The starting design is a nanobody that meets its target, the mannose-specific EIIAB component of a Bacillota PTS system, with all three CDRs.

Target sequence: MKKILIATHGNLASGAKSTLEFLVGNIVDITCIDAYVDPDENLIDILENYFSKIDADDEVIVFTDIKGGSVNQKIIQYIMKPNIFLITGFNLPILLELAIMDKKITVENLEEMIDICKNQLELIKIDMKRESDDDFLE

Starting nanobody: EVQLVESGGGQVETGGSLRLSCQASGSVSEIKYMAWFRQRPGKEREFVATIFSAIGYTTYGSSVKGRFTISRDNAKSTVYLQMNSLKPEDTAVYYCYAQMQNSDSWGQGTQVTVSS

The predicted pose of the binder on its target:
């Protein structure tokens, strides 16, 4: 079964889950971890509990906010298993694509999808005709 | 509840084009996204293309990317699949699909046959 874990510093994870479900409906098992929001929560214990329930037949895609951040660092140990995949620095396009993906997850198809989705982070420019000081023959 | 009616299927030569239509009716404001799937002879149903209602973002299966285009007309509650550069392996029953918050709907399918 496909499962998605979103784990971030602060409430980005729950916001991302909320937005994703708003856009696609309730089509995939999504767990979010808003790390360090509740001072009584232990992130390592939450992660151990989550991954202890993962079966060998599950496909787990884990999204973290910042490469090398403490959340990302604590999750790295779990990608030793071949059915667990870790993507960091996510944007909304990669969440959408992987939520609706209808085929087996492989490193190859994840890398292809990441290449497509990272190009959605771009500076939007307006291509306006502009007057130039050199263009006074108009 | 959402009902989907496909049209535009038929027979075409290799290299030809067809345009499929899917008109949605009923609770169409509840649709999160619409998609096309296809089932080739003897194969499992496979993903073709998706368009998300709120944001218009589109996605494509790798076998059709660059040849097929999904689009929509919100005023008509209709989604289209423009199929160009058709190949014999595109021969399939094409199904329209709509996803709502907690439910989905399928059309009855339309046959596309691409002859050599």
């Amino acid at each position: 079964m496909k499962k998605i874990l979103i784990a971030t510093h602060g409430n980005l994870a729950s916001g991302a889950k909320s937005t994703l479900e708003f856009l696609v409906g309730n089509i995939v098992d999504i767990t979010c971890i808003d790390a360090y929001v509740d001072p009584d929560e232990n992130l390592i214990d939450i992660l151990e509990n989550y991954f202890s329930k993962i079966d060998a037949d599950d496909e787990v895609i884990v999204f973290t906010d910042i490469k090398g951040g403490s959340v990302n660092q604590k999750i790295i140990q779990y990608i030793m298993k071949p059915n667990i995949f870790l993507i960091t620095g996510f944007n909304l396009p990669i969440l959408l694509e992987l939520a609706i993906m209808d085929k087996k997850i492989t490193v190859e198809n994840l890398e292809e999808m990441i290449d497509i989705c990272k190009n959605q982070l771009e500076l939007i420019k307006i291509d306006m005709k502009r007057e130039s000081d050199d263009d006074f023959l108009e | 509840e959402v009902q989907l009616v496909e049209s535009g299927g038929g027979q075409v030569e290799t290299g030809g084009s067809l345009r499929l239509s899917c008109q949605a009716s009923g609770s169409v404001s509840e649709i999160k996204y619409m998609a096309w799937f296809r089932q080739r002879p003897g194969k499992e149903r496979e993903f073709v293309a998706t368009i998300f209602s709120a944001i218009g973002y589109t996605t494509y299966g790798s076998s059709v990317k660059g040849r097929f285009t999904i689009s929509r007309d919100n005023a008509k509650s209709t989604v289209y699949l423009q199929m160009n550069s058709l190949k014999p392996e595109d021969t399939a029953v094409y199904y329209c699909y709509a996803q709502m918050q907690n439910s989905d709907s399928w059309g009855q399918g339309t046959q596309v046959t691409v002859s050599s």

Numbering is sequential along each chain, with no antibody scheme. Every structure here is predicted, and every outcome reflects a computed score for the interface, not a measurement.

The nanobody's Tyr33 (CDR1), Thr50 and Phe52 (CDR2) cover a hydrophobic patch formed by target Val24, Leu96 and Ile100. Beside it, Lys32 and Ile55 lie against target Leu23, and Lys32 hydrogen-bonds to the backbone of target Phe22. On one flank, Tyr57 and Thr59 meet the helix carrying target Pro93 and Glu97. On the other, CDR3 follows a target loop, with Gln99 against its Ile27, and Gln101 and Asn102 hydrogen-bonded to its Asn26. This design is the first incumbent.

## Design 1: CDR2 and the CDR3 tip

Ile55→Asn/Gln101→Arg/Asn102→Leu scores far below the start and yields no reliable pose. Leucine cannot make Asn102's side-chain hydrogen bond to target Asn26, arginine changes the reach of that residue's other partner, and asparagine is a polar neighbour for target Leu23. Any of these could be responsible.

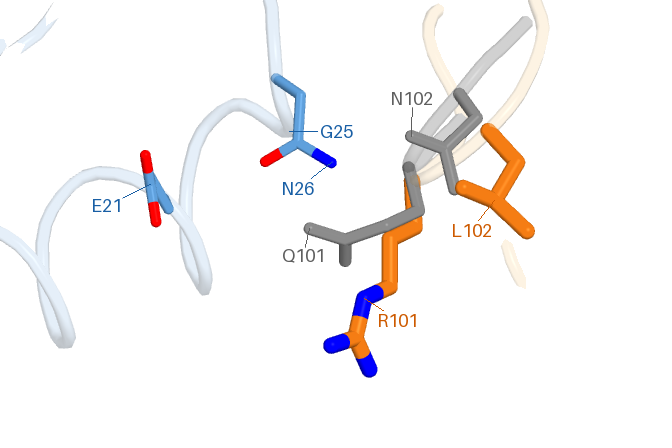
Asn102→Leu and Gln101→Arg overlaid on the earlier pose near target Glu21 and Asn26, with old side chains gray, new ones orange and target residues blue. Only one of the repeated predictions is pictured each time, with dashes for its possible hydrogen bonds; some don't hold up in repeat predictions, and the text doesn't count them.

## Design 2: the central patch

Tyr33→Arg/Thr50→Arg/Phe52→Val is predicted to diminish binding sharply. All three original residues touch target Ile100, and both rings also cover target Val24. The model can no longer place the nanobody with confidence, probably because two charges and a small valine make a poor cover for aliphatic side chains.

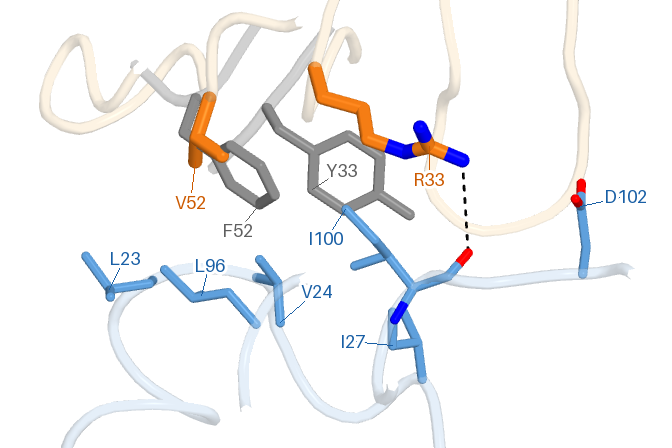
Tyr33→Arg and Phe52→Val with target Val24, Leu96 and Ile100.

## Design 3: two tyrosines and a threonine

With Tyr33→Gln/Tyr57→His/Thr58→Asn, computed binding goes down steeply and the pose becomes uncertain. Thr58 only grazes target Glu97, so the tyrosines are likelier causes. Glutamine offers the hydrophobic patch no ring, and histidine may be too short to reproduce Tyr57's hydrogen bond to target Glu97.

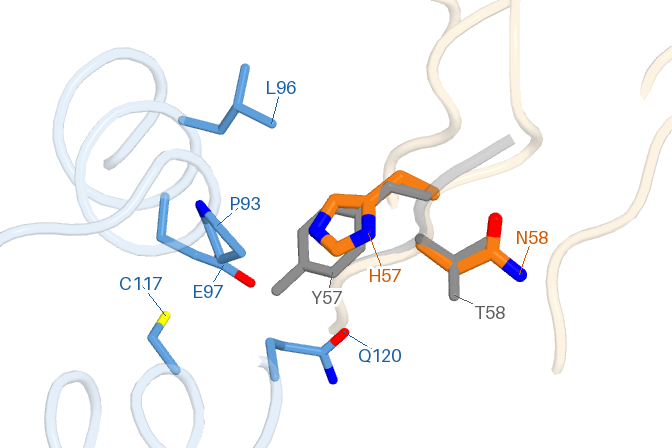
Tyr57→His and Thr58→Asn overlaid on the earlier pose near target Pro93 and Glu97.

## Design 4: positions 32, 99 and 100

Lys32→Met/Gln99→Tyr/Met100→Leu is far inferior by the score, with no dependable pose. Methionine keeps much of lysine's nonpolar length but lacks the amine that suits a backbone carbonyl such as that of target Phe22. Tyrosine may also crowd target Ile27.

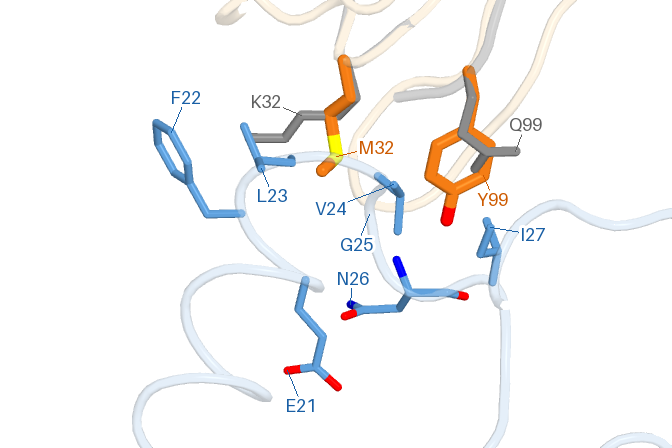
Lys32→Met and Gln99→Tyr overlaid on the earlier pose along target Glu21 to Ile27.

## Design 5: one position in each CDR

Tyr33→Phe/Thr58→Val/Asn102→Tyr scores about level with the start, which remains the incumbent. Phe33 keeps target Val24 and Ile100 and adds target Ile27, suggesting that the tyrosine hydroxyl is dispensable. Val58 makes no lasting contact, and Tyr102 rests against target Asn26 instead of hydrogen-bonding to it. Small gains and losses may cancel.

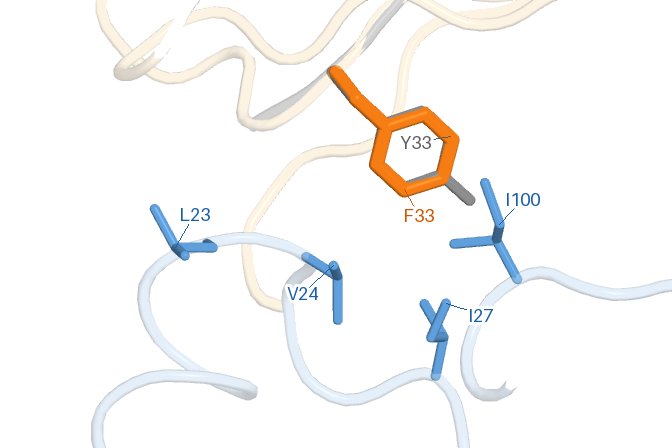
Tyr33→Phe with target Val24, Ile27 and Ile100.

## Design 6: basic residues in CDR1

Lys32→Arg/Tyr33→Lys/Thr59→Leu sends computed binding far down, leaving no credible pose. Lysine replaces the ring over target Val24 and Ile100 with a charge, a plausible cause. Arginine's bulk beside target Phe22, or a nonpolar leucine beside target Glu97, could also contribute.

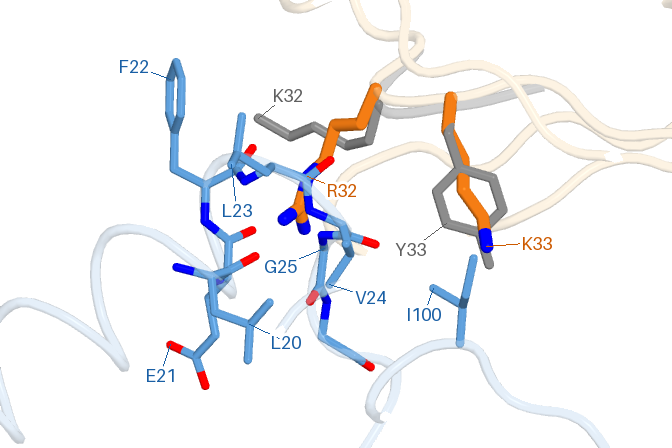
Tyr33→Lys and Lys32→Arg overlaid on the earlier pose near target Phe22, Val24 and Ile100.

## Design 7: positions 30, 99 and 100

Glu30→Gly/Gln99→Arg/Met100→Leu is superior to the start by the score and becomes the incumbent. Arg99 retains the contact with target Ile27 and adds a hydrogen bond to the backbone of target Asn26. Position 30 has no persistent contact either way, and Leu100 merely brushes target Gly25, as methionine did. The new bond may help, as may shedding a negative charge near an acidic target, but neither is tested alone.

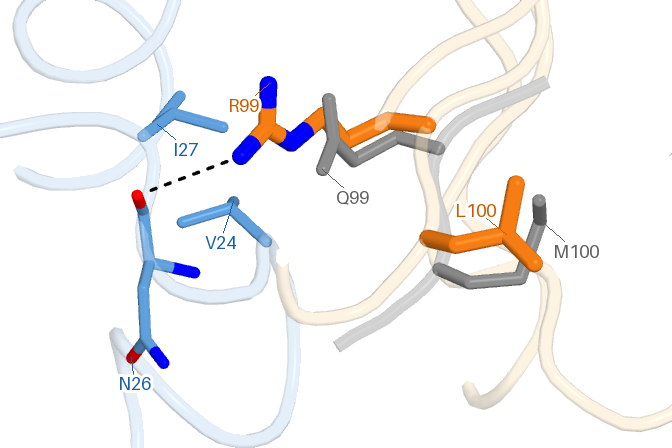
Gln99→Arg and Met100→Leu with target Val24, Asn26 and Ile27.

## Design 8: two CDR3 neighbours

Arg99→Ile/Leu100→His scores far below the incumbent, and the pose is no longer trustworthy. Isoleucine might seem a match for target Ile27, but its side chain cannot hydrogen-bond to the target's backbone. Its branching, or the histidine next door, may also disturb CDR3.

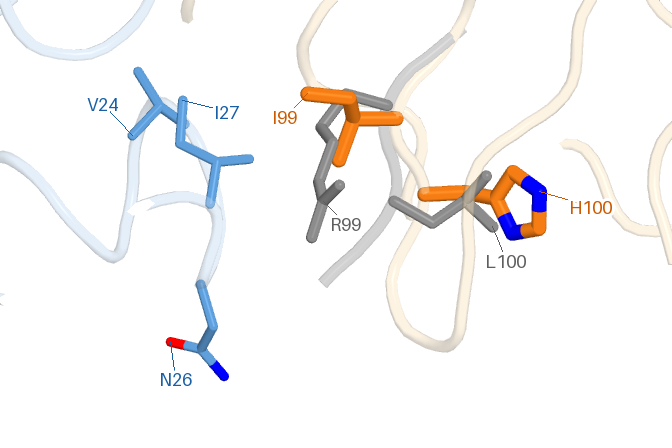
Arg99→Ile and Leu100→His overlaid on the earlier pose near target Asn26 and Ile27.

## Design 9: both flanks

Thr59→Trp/Arg99→Asp/Gln101→Val is predicted to diminish binding greatly, and no convincing pose emerges. Aspartate and valine remove two side chains able to donate hydrogen bonds to target Asn26. Meanwhile, tryptophan asks for much more room than threonine needed beside target Glu97.

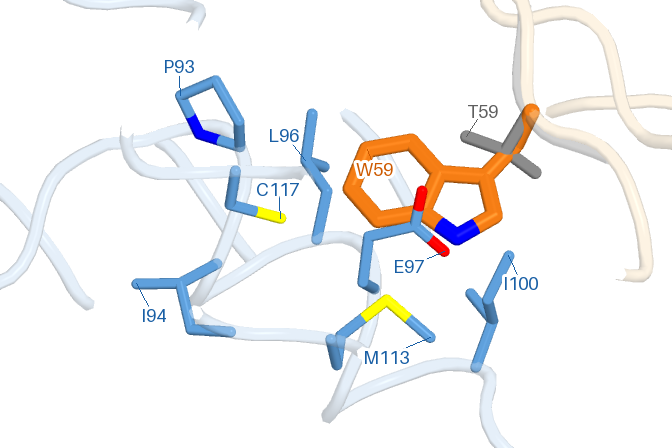
Thr59→Trp overlaid on the earlier pose near target Glu97 and Ile100.

## Design 10: positions 57, 99 and 104

Under Tyr57→Arg/Arg99→Gln/Asp104→Glu, computed binding goes down a long way, and the nanobody's placement is uncertain. Gln99 was compatible with the starting pose, and Asp104 has no regular target contact. Suspicion therefore falls on losing the ring against target Pro93, even though arginine could in principle pair with target Glu97.

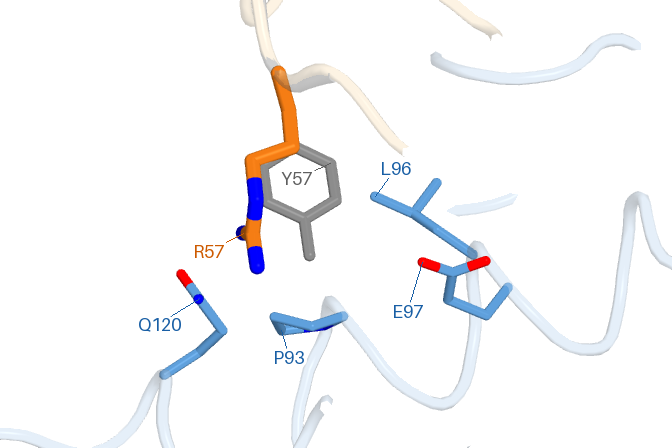
Tyr57→Arg overlaid on the earlier pose near target Pro93, Glu97 and Gln120.

## Design 11: positions 33 and 99

Tyr33→Trp/Arg99→Gln is predicted to boost binding over design 7 and takes over as incumbent. Trp33 still covers target Val24 and Ile100, gives up a contact with target Ile27, and hydrogen-bonds to the backbone of target Val24, presumably through its indole NH. Gln99 stays against target Ile27 without arginine's hydrogen bond, which is evidently dispensable here. Elsewhere, Gln101 gains a bond to the backbone of target Glu21. Tryptophan is an attractive explanation, though the two mutations are not separated.

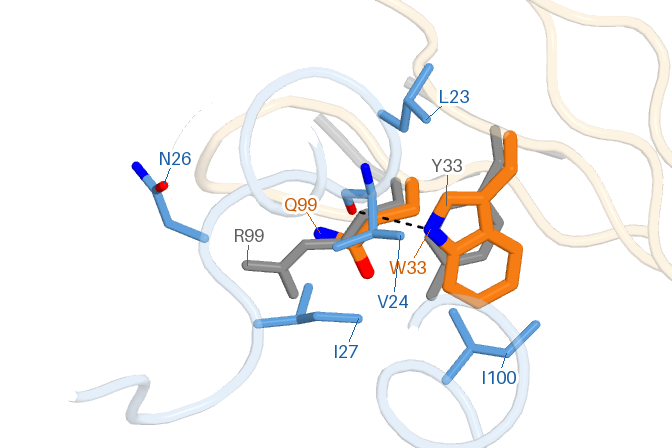
Tyr33→Trp and Arg99→Gln with target Val24, Asn26, Ile27 and Ile100.

## Design 12: three nonpolar replacements

Lys32→Phe/Phe52→Met/Gln99→Leu proves far inferior by the score and lacks a well-defined pose. Phe32 has no side-chain donor for the backbone of target Phe22, and flexible methionine replaces the flat ring spanning target Val24, Leu96 and Ile100. Leu99 removes a polar group beside the target loop. Hydrophobicity alone appears insufficient.

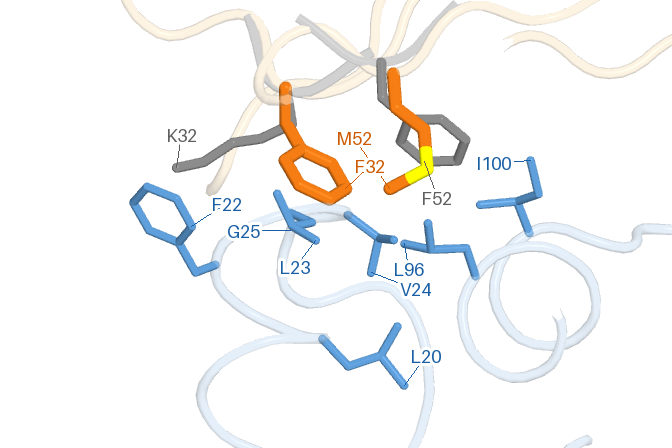
Phe52→Met and Lys32→Phe overlaid on the earlier pose near target Phe22, Val24, Leu96 and Ile100.

## Design 13: small polar residues in CDR3

Gln99→Asp/Leu100→Asn/Asn102→Ser scores well below the incumbent, a large drop with no reliable pose. Aspartate brings a charge close to target Ile27, and serine may fall short of target Asn26, which Asn102 reaches. Both designs carrying Asp99 fare badly, though each has other mutations.

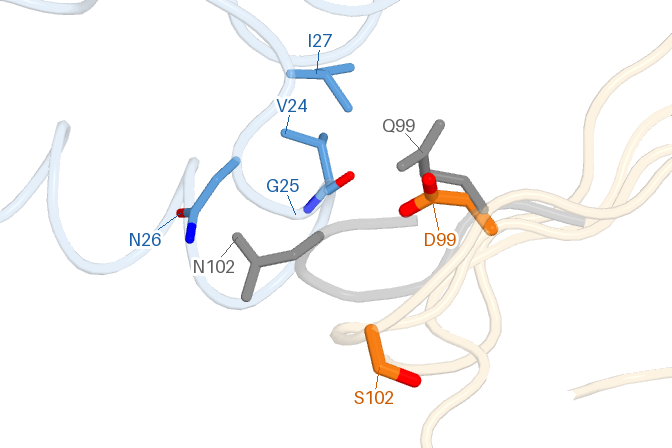
Gln99→Asp and Asn102→Ser overlaid on the earlier pose near target Asn26 and Ile27.

## Design 14: positions 50, 57 and 100

For Thr50→Ser/Tyr57→Lys/Leu100→Met, computed binding goes down heavily and the pose is unresolved. In the incumbent, Tyr57 lies against target Pro93, Leu96 and Gln120 while hydrogen-bonding to target Glu97. Lysine could satisfy the acid but would probably not supply that broad surface. Ser50 also lacks threonine's methyl beside target Ile100.

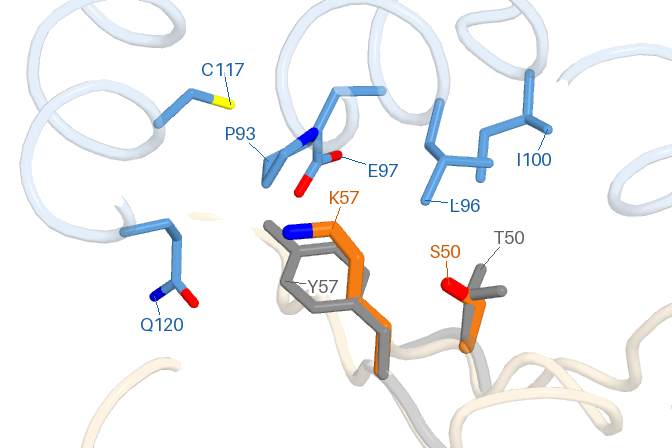
Tyr57→Lys and Thr50→Ser overlaid on the earlier pose near target Pro93, Glu97 and Ile100.

## Design 15: the CDR2 aromatics

Phe52→Val/Tyr57→Thr is predicted to diminish binding severely, and the model finds no consistent placement. Together these rings cover target Val24, Pro93, Leu96 and Ile100. Short, branched replacements probably leave much of that surface bare, and threonine's hydroxyl is unlikely to reach target Glu97.

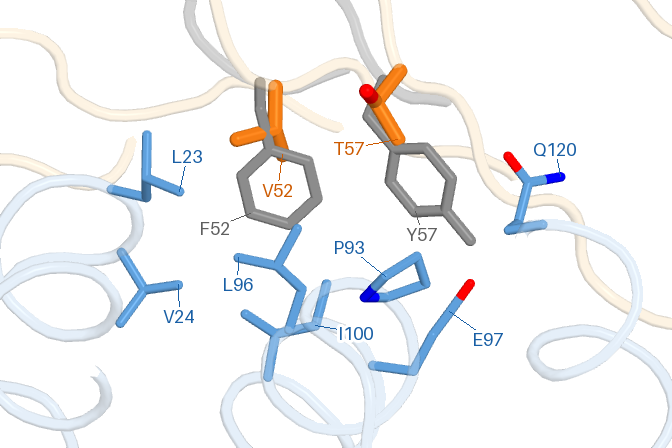
Tyr57→Thr and Phe52→Val overlaid on the earlier pose near target Val24, Pro93, Leu96 and Glu97.

## Design 16: the CDR3 glutamines

Gln99→Ala/Gln101→Pro scores far below the incumbent, although a pose survives to be examined. Ala99 loses target Ile27. Pro101 keeps the backbone-to-backbone hydrogen bond with target Asn26, but loses the other bond and the packing there, as well as the bond to target Glu21. Backbone pairing alone seems too little for this flank.

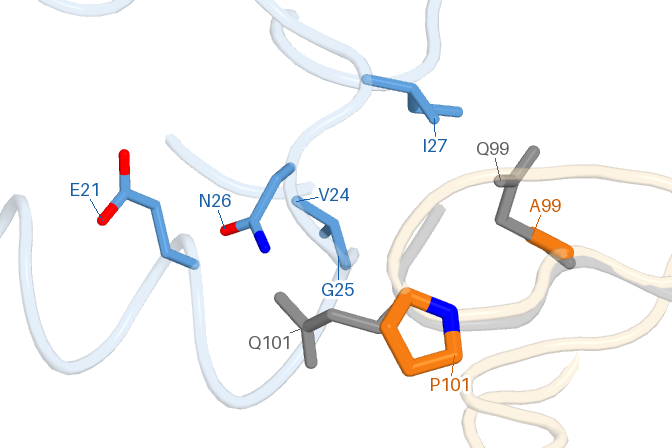
Gln101→Pro and Gln99→Ala with target Glu21, Asn26 and Ile27.

## Design 17: aromatics across the interface

Trp33→Tyr/Tyr57→Phe/Asn102→Tyr is greatly inferior by the score. The rings still make their packing contacts, but hydrogen bonds disappear from position 33 to target Val24, from 57 to target Glu97 and from 102 to target Asn26. Gln101 also loses its bond to target Glu21 and its packing on target Asn26. Since Tyr33 and Tyr102 each appeared in tolerated designs, the cost may be cumulative or may lie with Phe57.

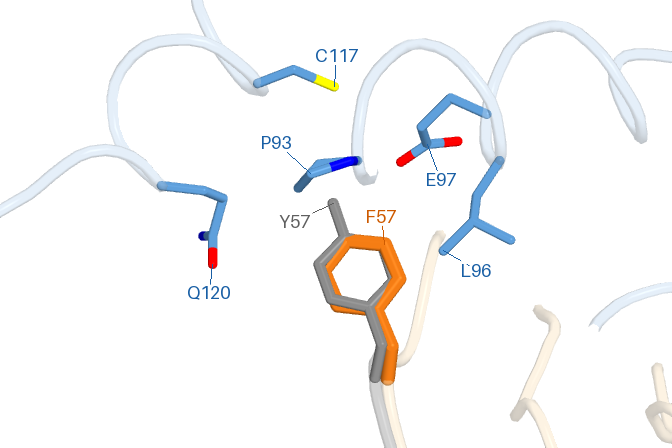
Tyr57→Phe with target Pro93, Leu96, Glu97 and Gln120.

## Design 18: the periphery

Ser53→Ile/Leu100→Met/Ser103→Thr scores above design 11 and becomes the incumbent. Positions 53 and 103 make no sustained target contact before or after, and Met100 only skims target Gly25, as leucine did. Lys32 gains packing against target Phe22. The mutated residues' own contacts do not explain the gain, which might come from a shift in loop conformation.

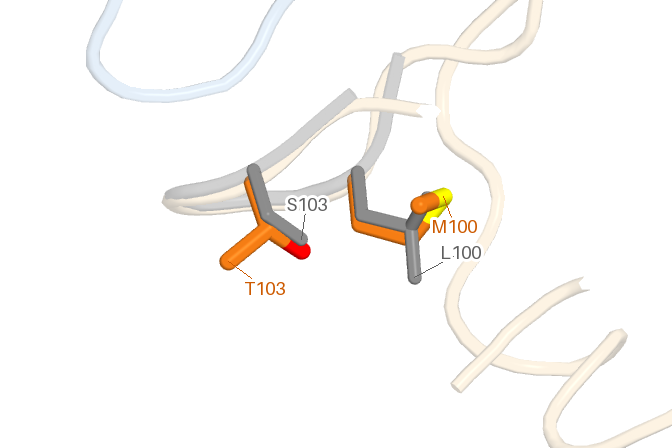
Leu100→Met and Ser103→Thr, with no target residue close enough to be drawn.

## The final design

Design 18 is the best of the run, scoring far above the start with a confidently predicted interface. Positions 99 and 100 have returned to their original residues, leaving Glu30→Gly/Tyr33→Trp/Ser53→Ile/Ser103→Thr as the net change. Of these, only Trp33 is in steady contact with the target.

Final nanobody: EVQLVESGGGQVETGGSLRLSCQASGSVSGIKWMAWFRQRPGKEREFVATIFIAIGYTTYGSSVKGRFTISRDNAKSTVYLQMNSLKPEDTAVYYCYAQMQNTDSWGQGTQVTVSS

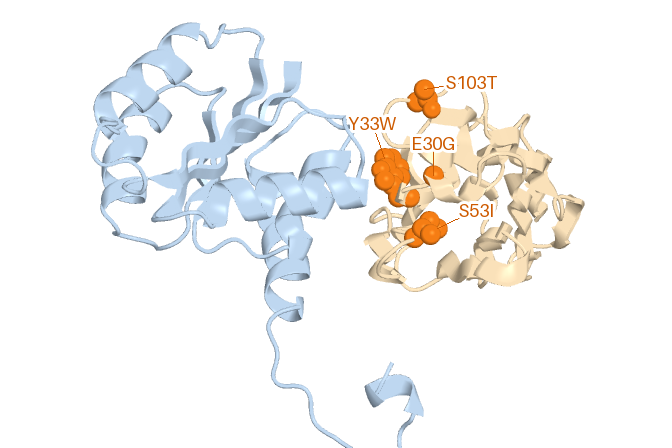
The final complex, with the target pale blue, the nanobody pale orange and side chains that differ from the start as orange spheres.

## What the target wants

The predictions favor an aromatic centre surrounded by well-placed hydrogen bonds. Because mutations came in groups, these preferences are inferences.

Over target Val24, Leu96 and Ile100, they favor rings at nanobody positions 33 and 52, supported by Thr50. Tryptophan at 33 both covers the patch and bonds to the target's backbone. Position 57 is best left as tyrosine, with a ring for target Pro93 and a hydroxyl for target Glu97, and with Thr59 alongside. Lys32 supplies a donor for the backbone of target Phe22, while Ile55 covers target Leu23.

Along the target loop, the predictions favor a long polar residue, glutamine or arginine, at 99 against target Ile27, and Gln101 for target Glu21 and Asn26. Asn102 adds another bond to target Asn26, although tyrosine was tolerated there in one design. Positions 30, 53, 100 and 103 offer room for variation.

They disfavor charged or small residues in place of the rings, acidic or nonpolar residues at 99, and removing several hydrogen bonds at once, even when most of the packing is preserved.